# Side-chain requirements of a minibinder against cingulin

The target is a protein from Streptococcus annotated as cingulin, and the sequence used may be a single domain of it.

Target sequence: MVTVLDQNENKINSLKLNLEKLEDNYHRENMEIEDKLYSLEDKKNELETYLQEVYEETSHFLRQNDSDGSTFMSLNRIIESYQMELIDEYENYKQTIIVQEENSRTQFLKDRVKLENDISSLEGRKYY

The binder is a helical miniprotein of 83 residues.

Starting sequence: MDKKDIEKLKEKFEELAEAGALSEEEVKKYSDELDQAKDPFEVTKVGLKVKEIASKNPEPKVHQLMLEILELFIDIVMKDIFK

Predicted starting complex, target first:
Amino acid sequence: MVTVLDQNENKINSLKLNLEKLEDNYHRENMEIEDKLYSLEDKKNELETYLQEVYEETSHFLRQNDSDGSTFMSLNRIIESYQMELIDEYENYKQTIIVQEENSRTQFLKDRVKLENDISSLEGRKYY
Amino acid sequence: MDKKDIEKLKEKFEELAEAGALSEEEVKKYSDELDQAKDPFEVTKVGLKVKEIASKNPEPKVHQLMLEILELFIDIVMKDIFK
């Protein structure tokens, strides 16, 4: 025979399981965000290396073949423009990831408070 | 990779040939290598081969074409890395 006290205990246990799942999901989301930040840093470093290699190889060619230096000056402007674009793209993507982290934390704290309050409310009834 | 960007690179290889910096055989070879490239860095490797061949040509038109090719390679890599 299931009593009102047994039904409340089952509900409390179910809410405690949900709290554990909420905390596990939040931890997993944080690990995914950290992985995104790592991947973004790797992409930035890869592209910085690429731009430097392209600059060095093209500069070497132009020293041998650019008699008035005008093409070399154009190369400098091109590479500098792309370096600035790289920084802008990196900062934009990084900011998107930071917003994702803030939203995840805010939602988690809200959901945790709700579950803790529901558990506390049911546990308080248990002693009356 | 954007197919339009690959086609622009092939057009630049043909312009190099019109300027005398590549043979028609070399244009075909490197255009086929562009079609087989699976990522932007493989595209860049093809461009480096073409740059080395064309670098022996002192014509200012060839130098300008090499810069235009450089811009296209960087655009392709930037688009792929920061989708």

The site is a largely helical surface running from target K43 to Y93, where leucines and aromatic residues lie among charged and polar ones. The starting binder meets it with its third and fourth helices. All structures and effects reported here come from computational prediction, and none has been measured. Each mutant is compared with the parent, the best design up to that point. Mutated positions always belong to the binder.

1. The first mutant combines E to L at position 59, I to T at position 81 and F to L at position 82. Loop residue E59 has no stable target contact. In helix 4, I81 rests on target K43 and L47, and F82 lies against target L86, E89 and Y93. On this prediction, the mutations would make binding much stronger, and the mutant becomes the parent. L59 remains free of the target, T81 keeps only L47, and L82 adds K43 and L47 to the old phenylalanine's partners. Leucine may fit well between the target's leucines, but no mutation can be credited alone.

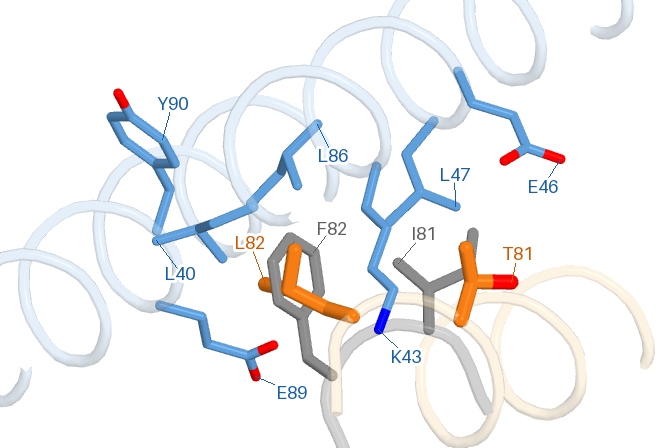
F to L at position 82 and I to T at position 81 near target K43, L47 and L86, with old side chains gray, new ones orange and target residues blue. Dashes in these pictures mark polar contacts in a single prediction; the discussion ignores those that don't recur across predictions.

2. The next mutation is T to V at position 81, where threonine touches target L47. Owing to this change, the modelled complex strengthens, and valine is carried forward. V81 reaches both K43 and L47, although binder L82 loses its packing on K43 and Y93. Valine has threonine's shape with a methyl in place of the hydroxyl, which probably suits a leucine and the hydrocarbon stem of a lysine.

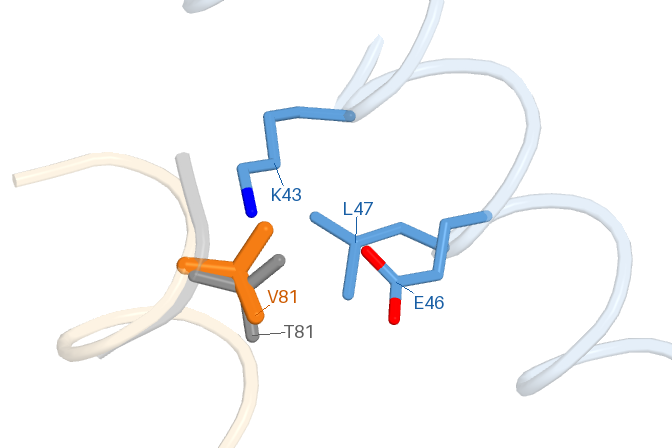
T to V at position 81, with target K43, E46 and L47.

3. This mutant pairs K to Q at position 51 with H to S at position 63. K51, in helix 3, grazes target T58 and F61, while H63, in helix 4, lies against target N65 and T71. For predicted binding, the pair is beneficial, and both enter the parent. Q51 hydrogen-bonds to T58 and packs against F61, whereas S63 makes only glancing contacts. Nearby, binder L48 gains F61, and binder S55 forms hydrogen bonds with target Q64 and N65. Helix 3 may settle more closely on the target, though either mutation could be responsible.

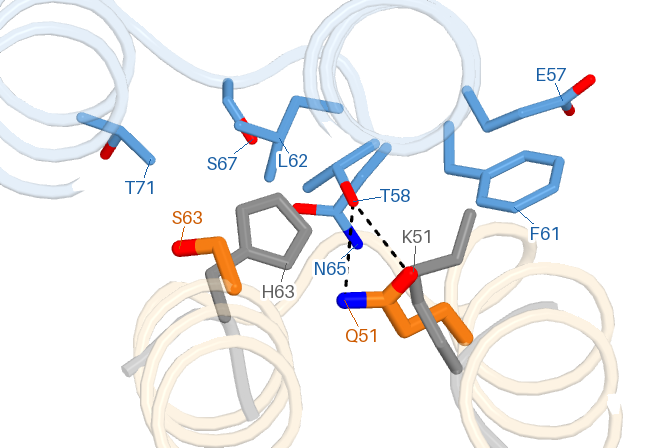
K to Q at position 51 and H to S at position 63, with target T58, F61, N65 and T71.

4. Three mutations fall in helix 4: E to Q at position 71, M to Q at position 78 and D to E at position 80. E71 contacts target I78 and Y82, M78 spans target L47, Y82, E85 and L86, and D80 has no lasting partner. Together they leave predicted binding about where it was, so the parent stands. Q71 adds packing on Y82, E80 stays free, and Q78 retains only L47. The contacts do not explain why losing so much methionine packing carries no evident cost.

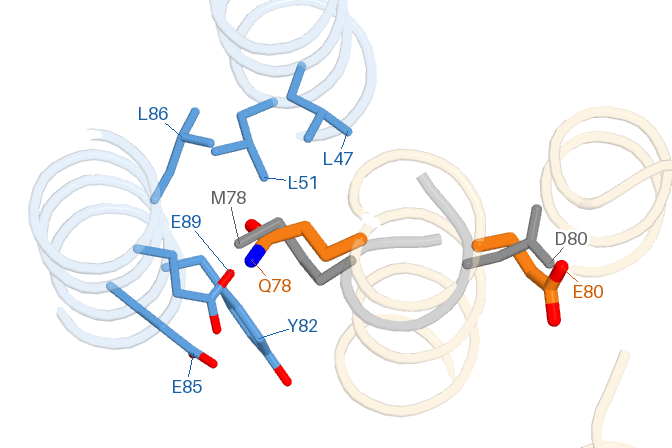
M to Q at position 78 and D to E at position 80, with target L47, Y82, E85 and L86.

5. The mutation E to N at position 7 alters a helix 1 residue with no steady target contact. On this prediction, it would make binding no different, and it is not kept. N7 is equally detached, which probably accounts for the result.

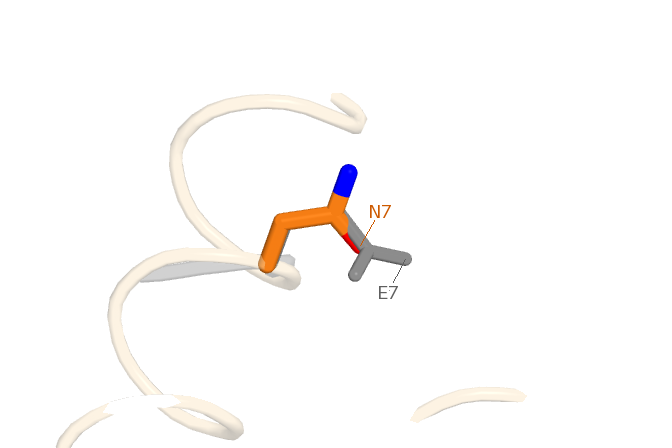
E to N at position 7, with no target residue close enough to be drawn.

6. This mutant carries K to P at position 3, T to S at position 44 and N to V at position 57. K3 is off the interface, T44 in helix 3 packs against and hydrogen-bonds to target Y50, and loop residue N57 has a backbone hydrogen bond with target N65. With these mutations the modelled complex holds much as before, and the parent remains. P3 contacts nothing on the target, while S44 and V57 preserve the old interactions. Serine retains the hydroxyl, so threonine's methyl seems dispensable.

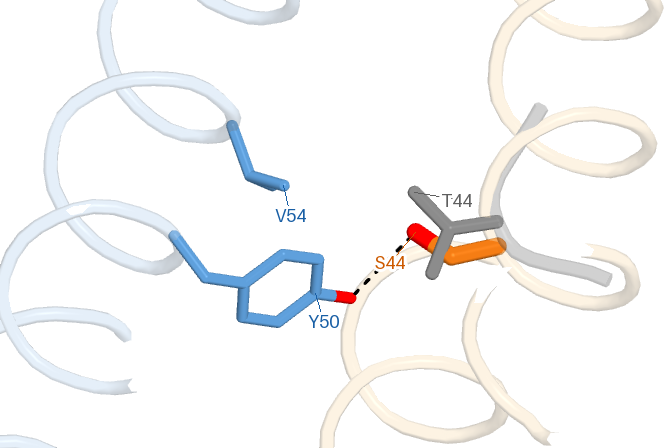
T to S at position 44, with target Y50 and V54.

7. The mutations here are Q to Y at position 51, S to K at position 63 and L to F at position 82. Q51 engages target T58 and F61, S63 brushes the region around target S67, and L82 packs on target L47, L86 and E89. For predicted binding the set is inconsequential, and it is dropped. Y51 trades its hydrogen bond for packing, K63 remains peripheral, and F82 adds target L40 and Y90. Phenylalanine's return without a net penalty cautions against crediting the first gain to L82 alone.

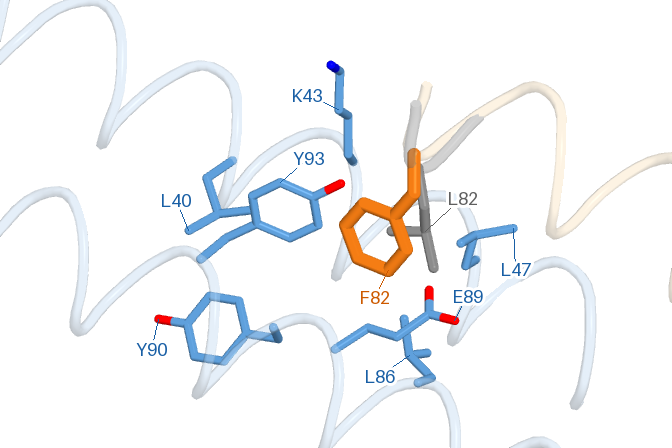
L to F at position 82, with target L40, L47, L86, E89 and Y90.

8. This mutant combines T to Q at position 44, E to N at position 52 and L to M at position 70. T44 engages target Y50, E52 in helix 3 lies on target F61, and L70 in helix 4 covers target V54 and T58. The combination impairs predicted binding and is discarded. Q44 and N52 keep the old partners, and M70 extends to target L75, I78 and I79. However, binder Q51 loses its hydrogen bond to T58, and binder F41 and M66 each lose some packing. The longer glutamine might displace helix 3, but the cause is not isolated.

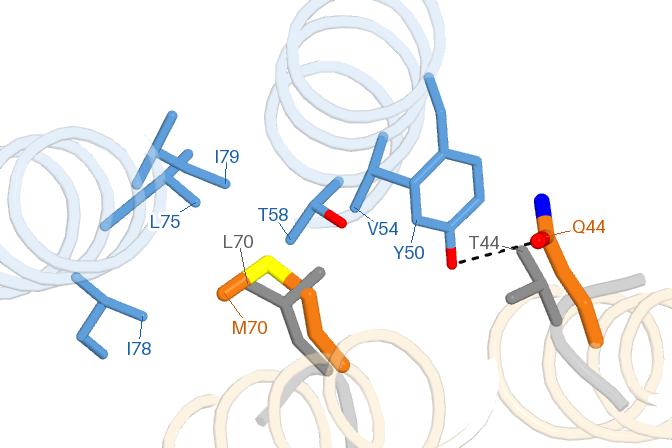
L to M at position 70 and T to Q at position 44, with target Y50, V54, T58 and L75.

9. Next come P to A at position 58, F to V at position 73 and V to I at position 81. Loop residue P58 skims target N65, F73 in helix 4 rests on target V54, and V81 meets target K43 and L47. On this prediction, binding would be much the same, so the parent is retained. A58 still skims N65, V73 only grazes target Y50, and I81 keeps valine's partners. Either branched hydrocarbon appears to serve at position 81.

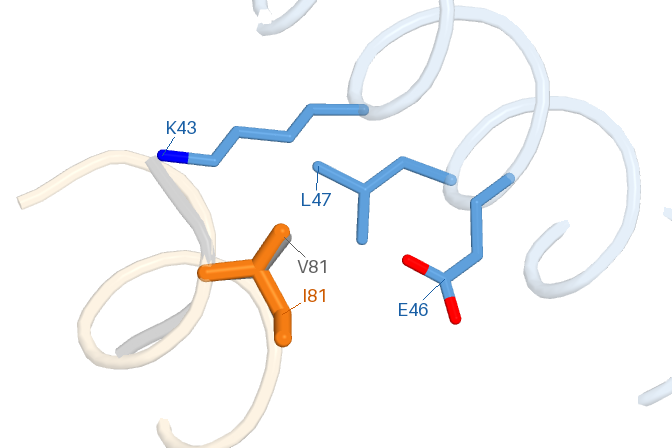
V to I at position 81, with target K43, E46 and L47.

10. The mutation N to V at position 57 is now made alone, at the loop residue hydrogen-bonded to target N65. The modelled complex stays about as stable, and the parent is unchanged. V57 keeps the backbone hydrogen bond, which evidently does not require asparagine's side chain.

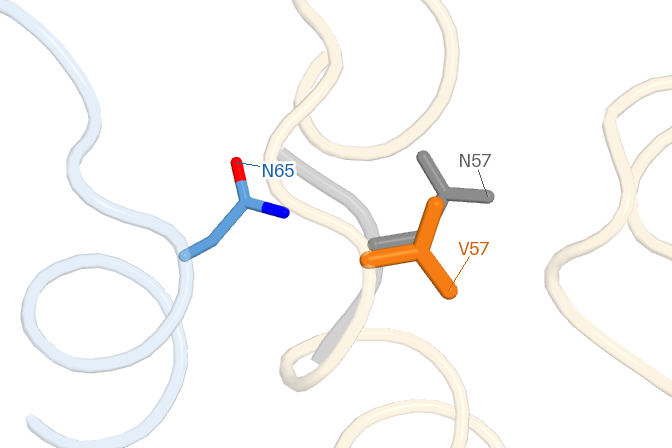
N to V at position 57, with target N65.

11. Here N to V at position 57 accompanies M to I at position 66. N57 bonds to target N65, and M66 in helix 4 packs on target F61 and L62. The pair is inconsequential for predicted binding and is not adopted. V57 now just brushes N65, I66 keeps only L62, and binder S55 loses hydrogen bonds to Q64 and N65. This polar network therefore seems less important than its appearance in the third mutant suggests.

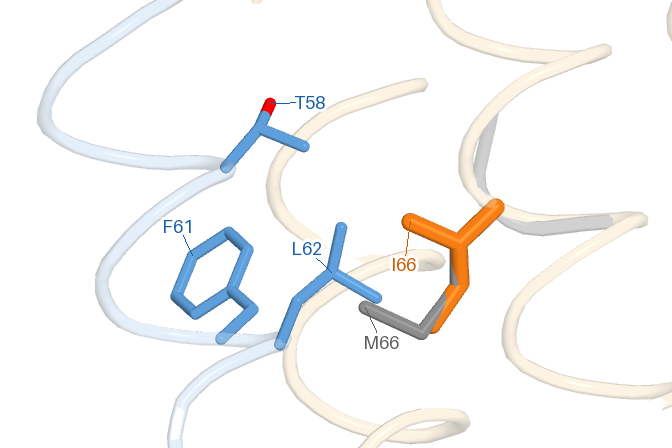
M to I at position 66, with target T58, F61 and L62.

12. This mutant changes helix 4 by E to S at position 71, F to L at position 73 and V to R at position 77. E71 contacts target I78 and Y82, F73 target V54, and V77 target Y50. Predicted binding scarcely moves, and the parent stands. S71 keeps Y82, L73 makes a backbone hydrogen bond with Y50, and R77 adds a salt bridge to target E46. Binder F41 loses E46 and Y50, so the new charge pair may merely replace lost packing.

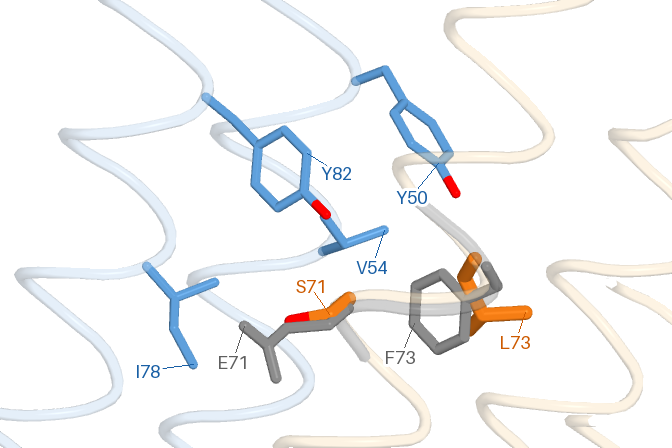
E to S at position 71 and F to L at position 73, with target Y50, V54, I78 and Y82.

13. The mutation F to E at position 73 replaces the ring resting on target V54. On this prediction, it would make binding no different, and it is set aside. E73 only grazes target Y50. Since valine and leucine also appear here without net cost, the position probably lies at the rim, where a charge can face solvent.

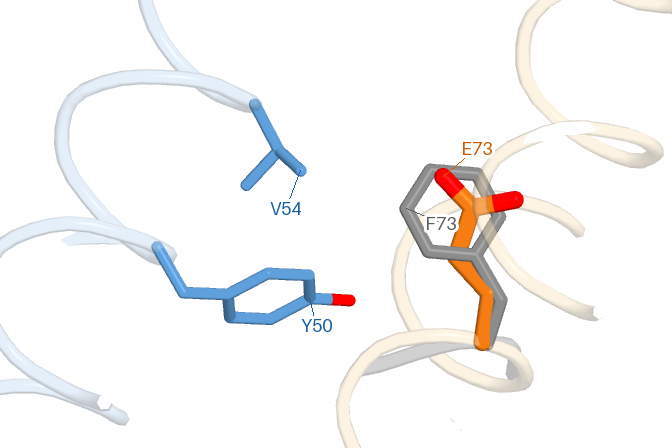
F to E at position 73, with target Y50 and V54.

14. This mutant pairs N to S at position 57 with L to M at position 70. N57 bonds to target N65, and L70 covers target V54 and T58. The modelled complex neither strengthens nor weakens appreciably, so the parent remains. S57 hardly meets N65, while M70 again reaches L75, I78 and I79. Methionine is tolerated here, which points to position 44, position 52 or a combined effect as the source of the eighth mutant's loss.

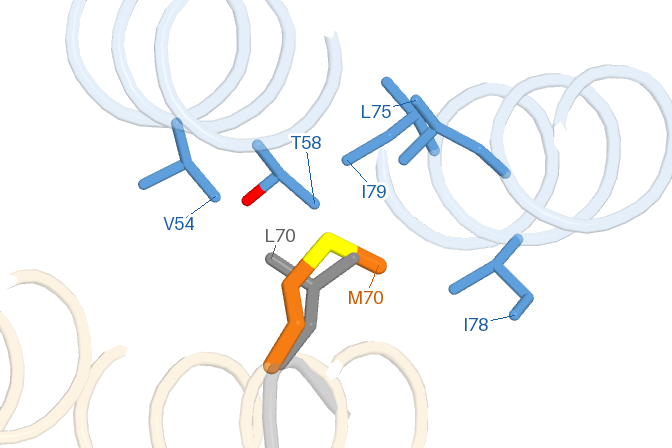
L to M at position 70, with target V54, T58, L75, I78 and I79.

15. The mutations E to Q at position 71 and D to E at position 80 recur as a pair. E71 contacts target I78 and Y82, and D80 has no steady partner. For predicted binding they matter little, and neither is kept. Q71 preserves both contacts and E80 stays free, suggesting that position 71 needs no negative charge.

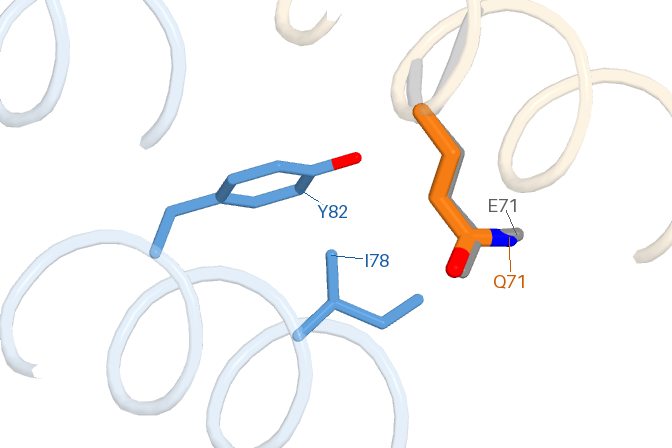
E to Q at position 71, with target I78 and Y82.

16. This mutant carries F to Y at position 41, Q to E at position 51 and D to N at position 75. In helix 3, F41 packs on target E46 and Y50, and Q51 engages target T58 and F61. In helix 4, D75 hydrogen-bonds to target Y82. The set does not shift predicted binding appreciably, and the parent stands. Y41 adds a hydrogen bond to E46, E51 keeps the one to T58, and N75 largely lets go of Y82. Gains and losses may cancel, or each may be small.

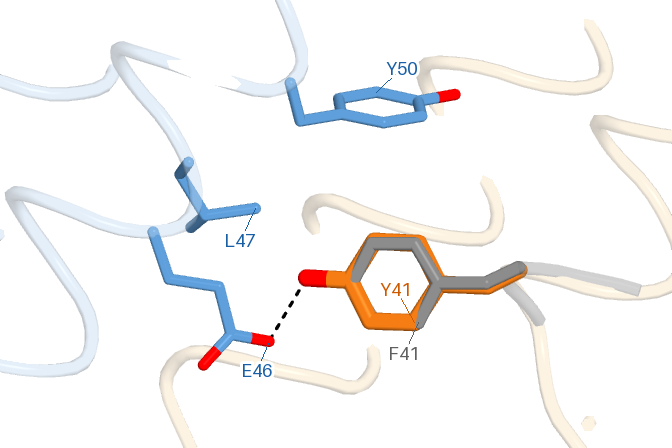
F to Y at position 41, with target E46, L47 and Y50.

17. Two mutations lie at opposite ends of helix 4: V to T at position 62 and V to F at position 81. V62 brushes target N65, and V81 meets target K43 and L47. On this prediction, binding would be about the same, and the parent is kept. T62 packs on N65, and F81 spreads to target L40, L86 and E89. There seems to be room for a ring, but no net reward for it.

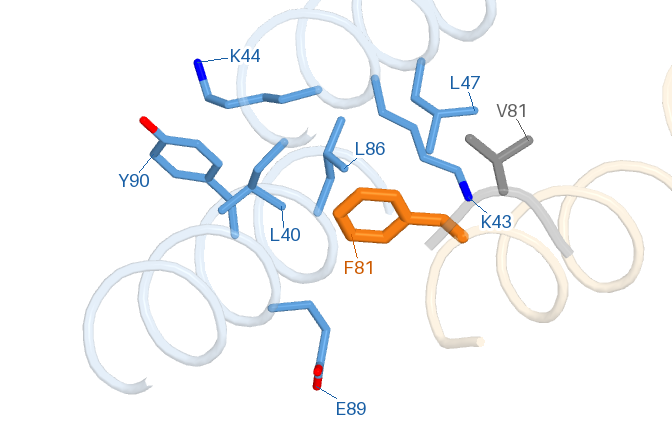
V to F at position 81, with target L40, K43, L47, L86 and E89.

The best design overall is the third mutant, which has a confidently modelled interface and is predicted to bind far better than the start. It differs from the starting sequence by Q51, L59, S63, V81 and L82.

Final sequence: MDKKDIEKLKEKFEELAEAGALSEEEVKKYSDELDQAKDPFEVTKVGLKVQEIASKNPLPKVSQLMLEILELFIDIVMKDVLK

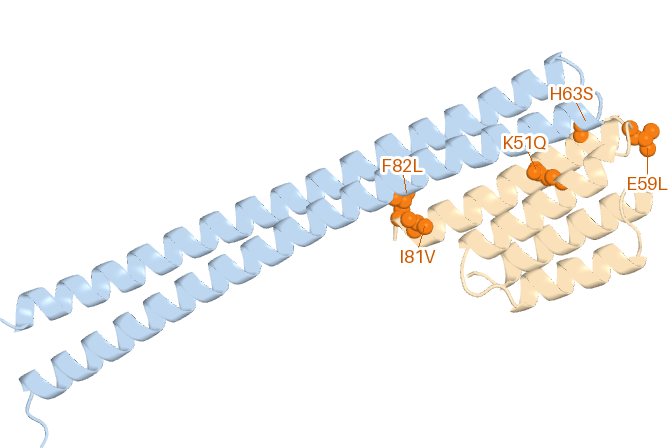
The final complex, with the target pale blue, the binder pale orange and side chains that differ from the start as orange spheres.

The predictions favor a largely hydrophobic face on helix 4. Binder L67, L70, I74 and M78 cover target V54, L75, I78, Y82 and L86, although positions 67 and 74 are never varied and glutamine is tolerated at 78 in one combination. The clearest preference is at position 81, beside target K43 and L47, where valine outperforms threonine and larger nonpolar residues bring no evident gain. Position 82 accommodates leucine or phenylalanine against target L47 and L86.

On helix 3, the models support an aromatic residue at 41 and a small hydroxyl residue at 44, both facing target Y50. Position 51 accepts glutamine, glutamate or tyrosine against target T58 and F61, and glutamine there with serine at 63 is favored over the original lysine and histidine. Positions 57, 71 and 73 are permissive. The predictions argue against threonine at 81 and against combining Q44, N52 and M70, and they give little reason to add bulk or peripheral polar bonds simply to make more contacts.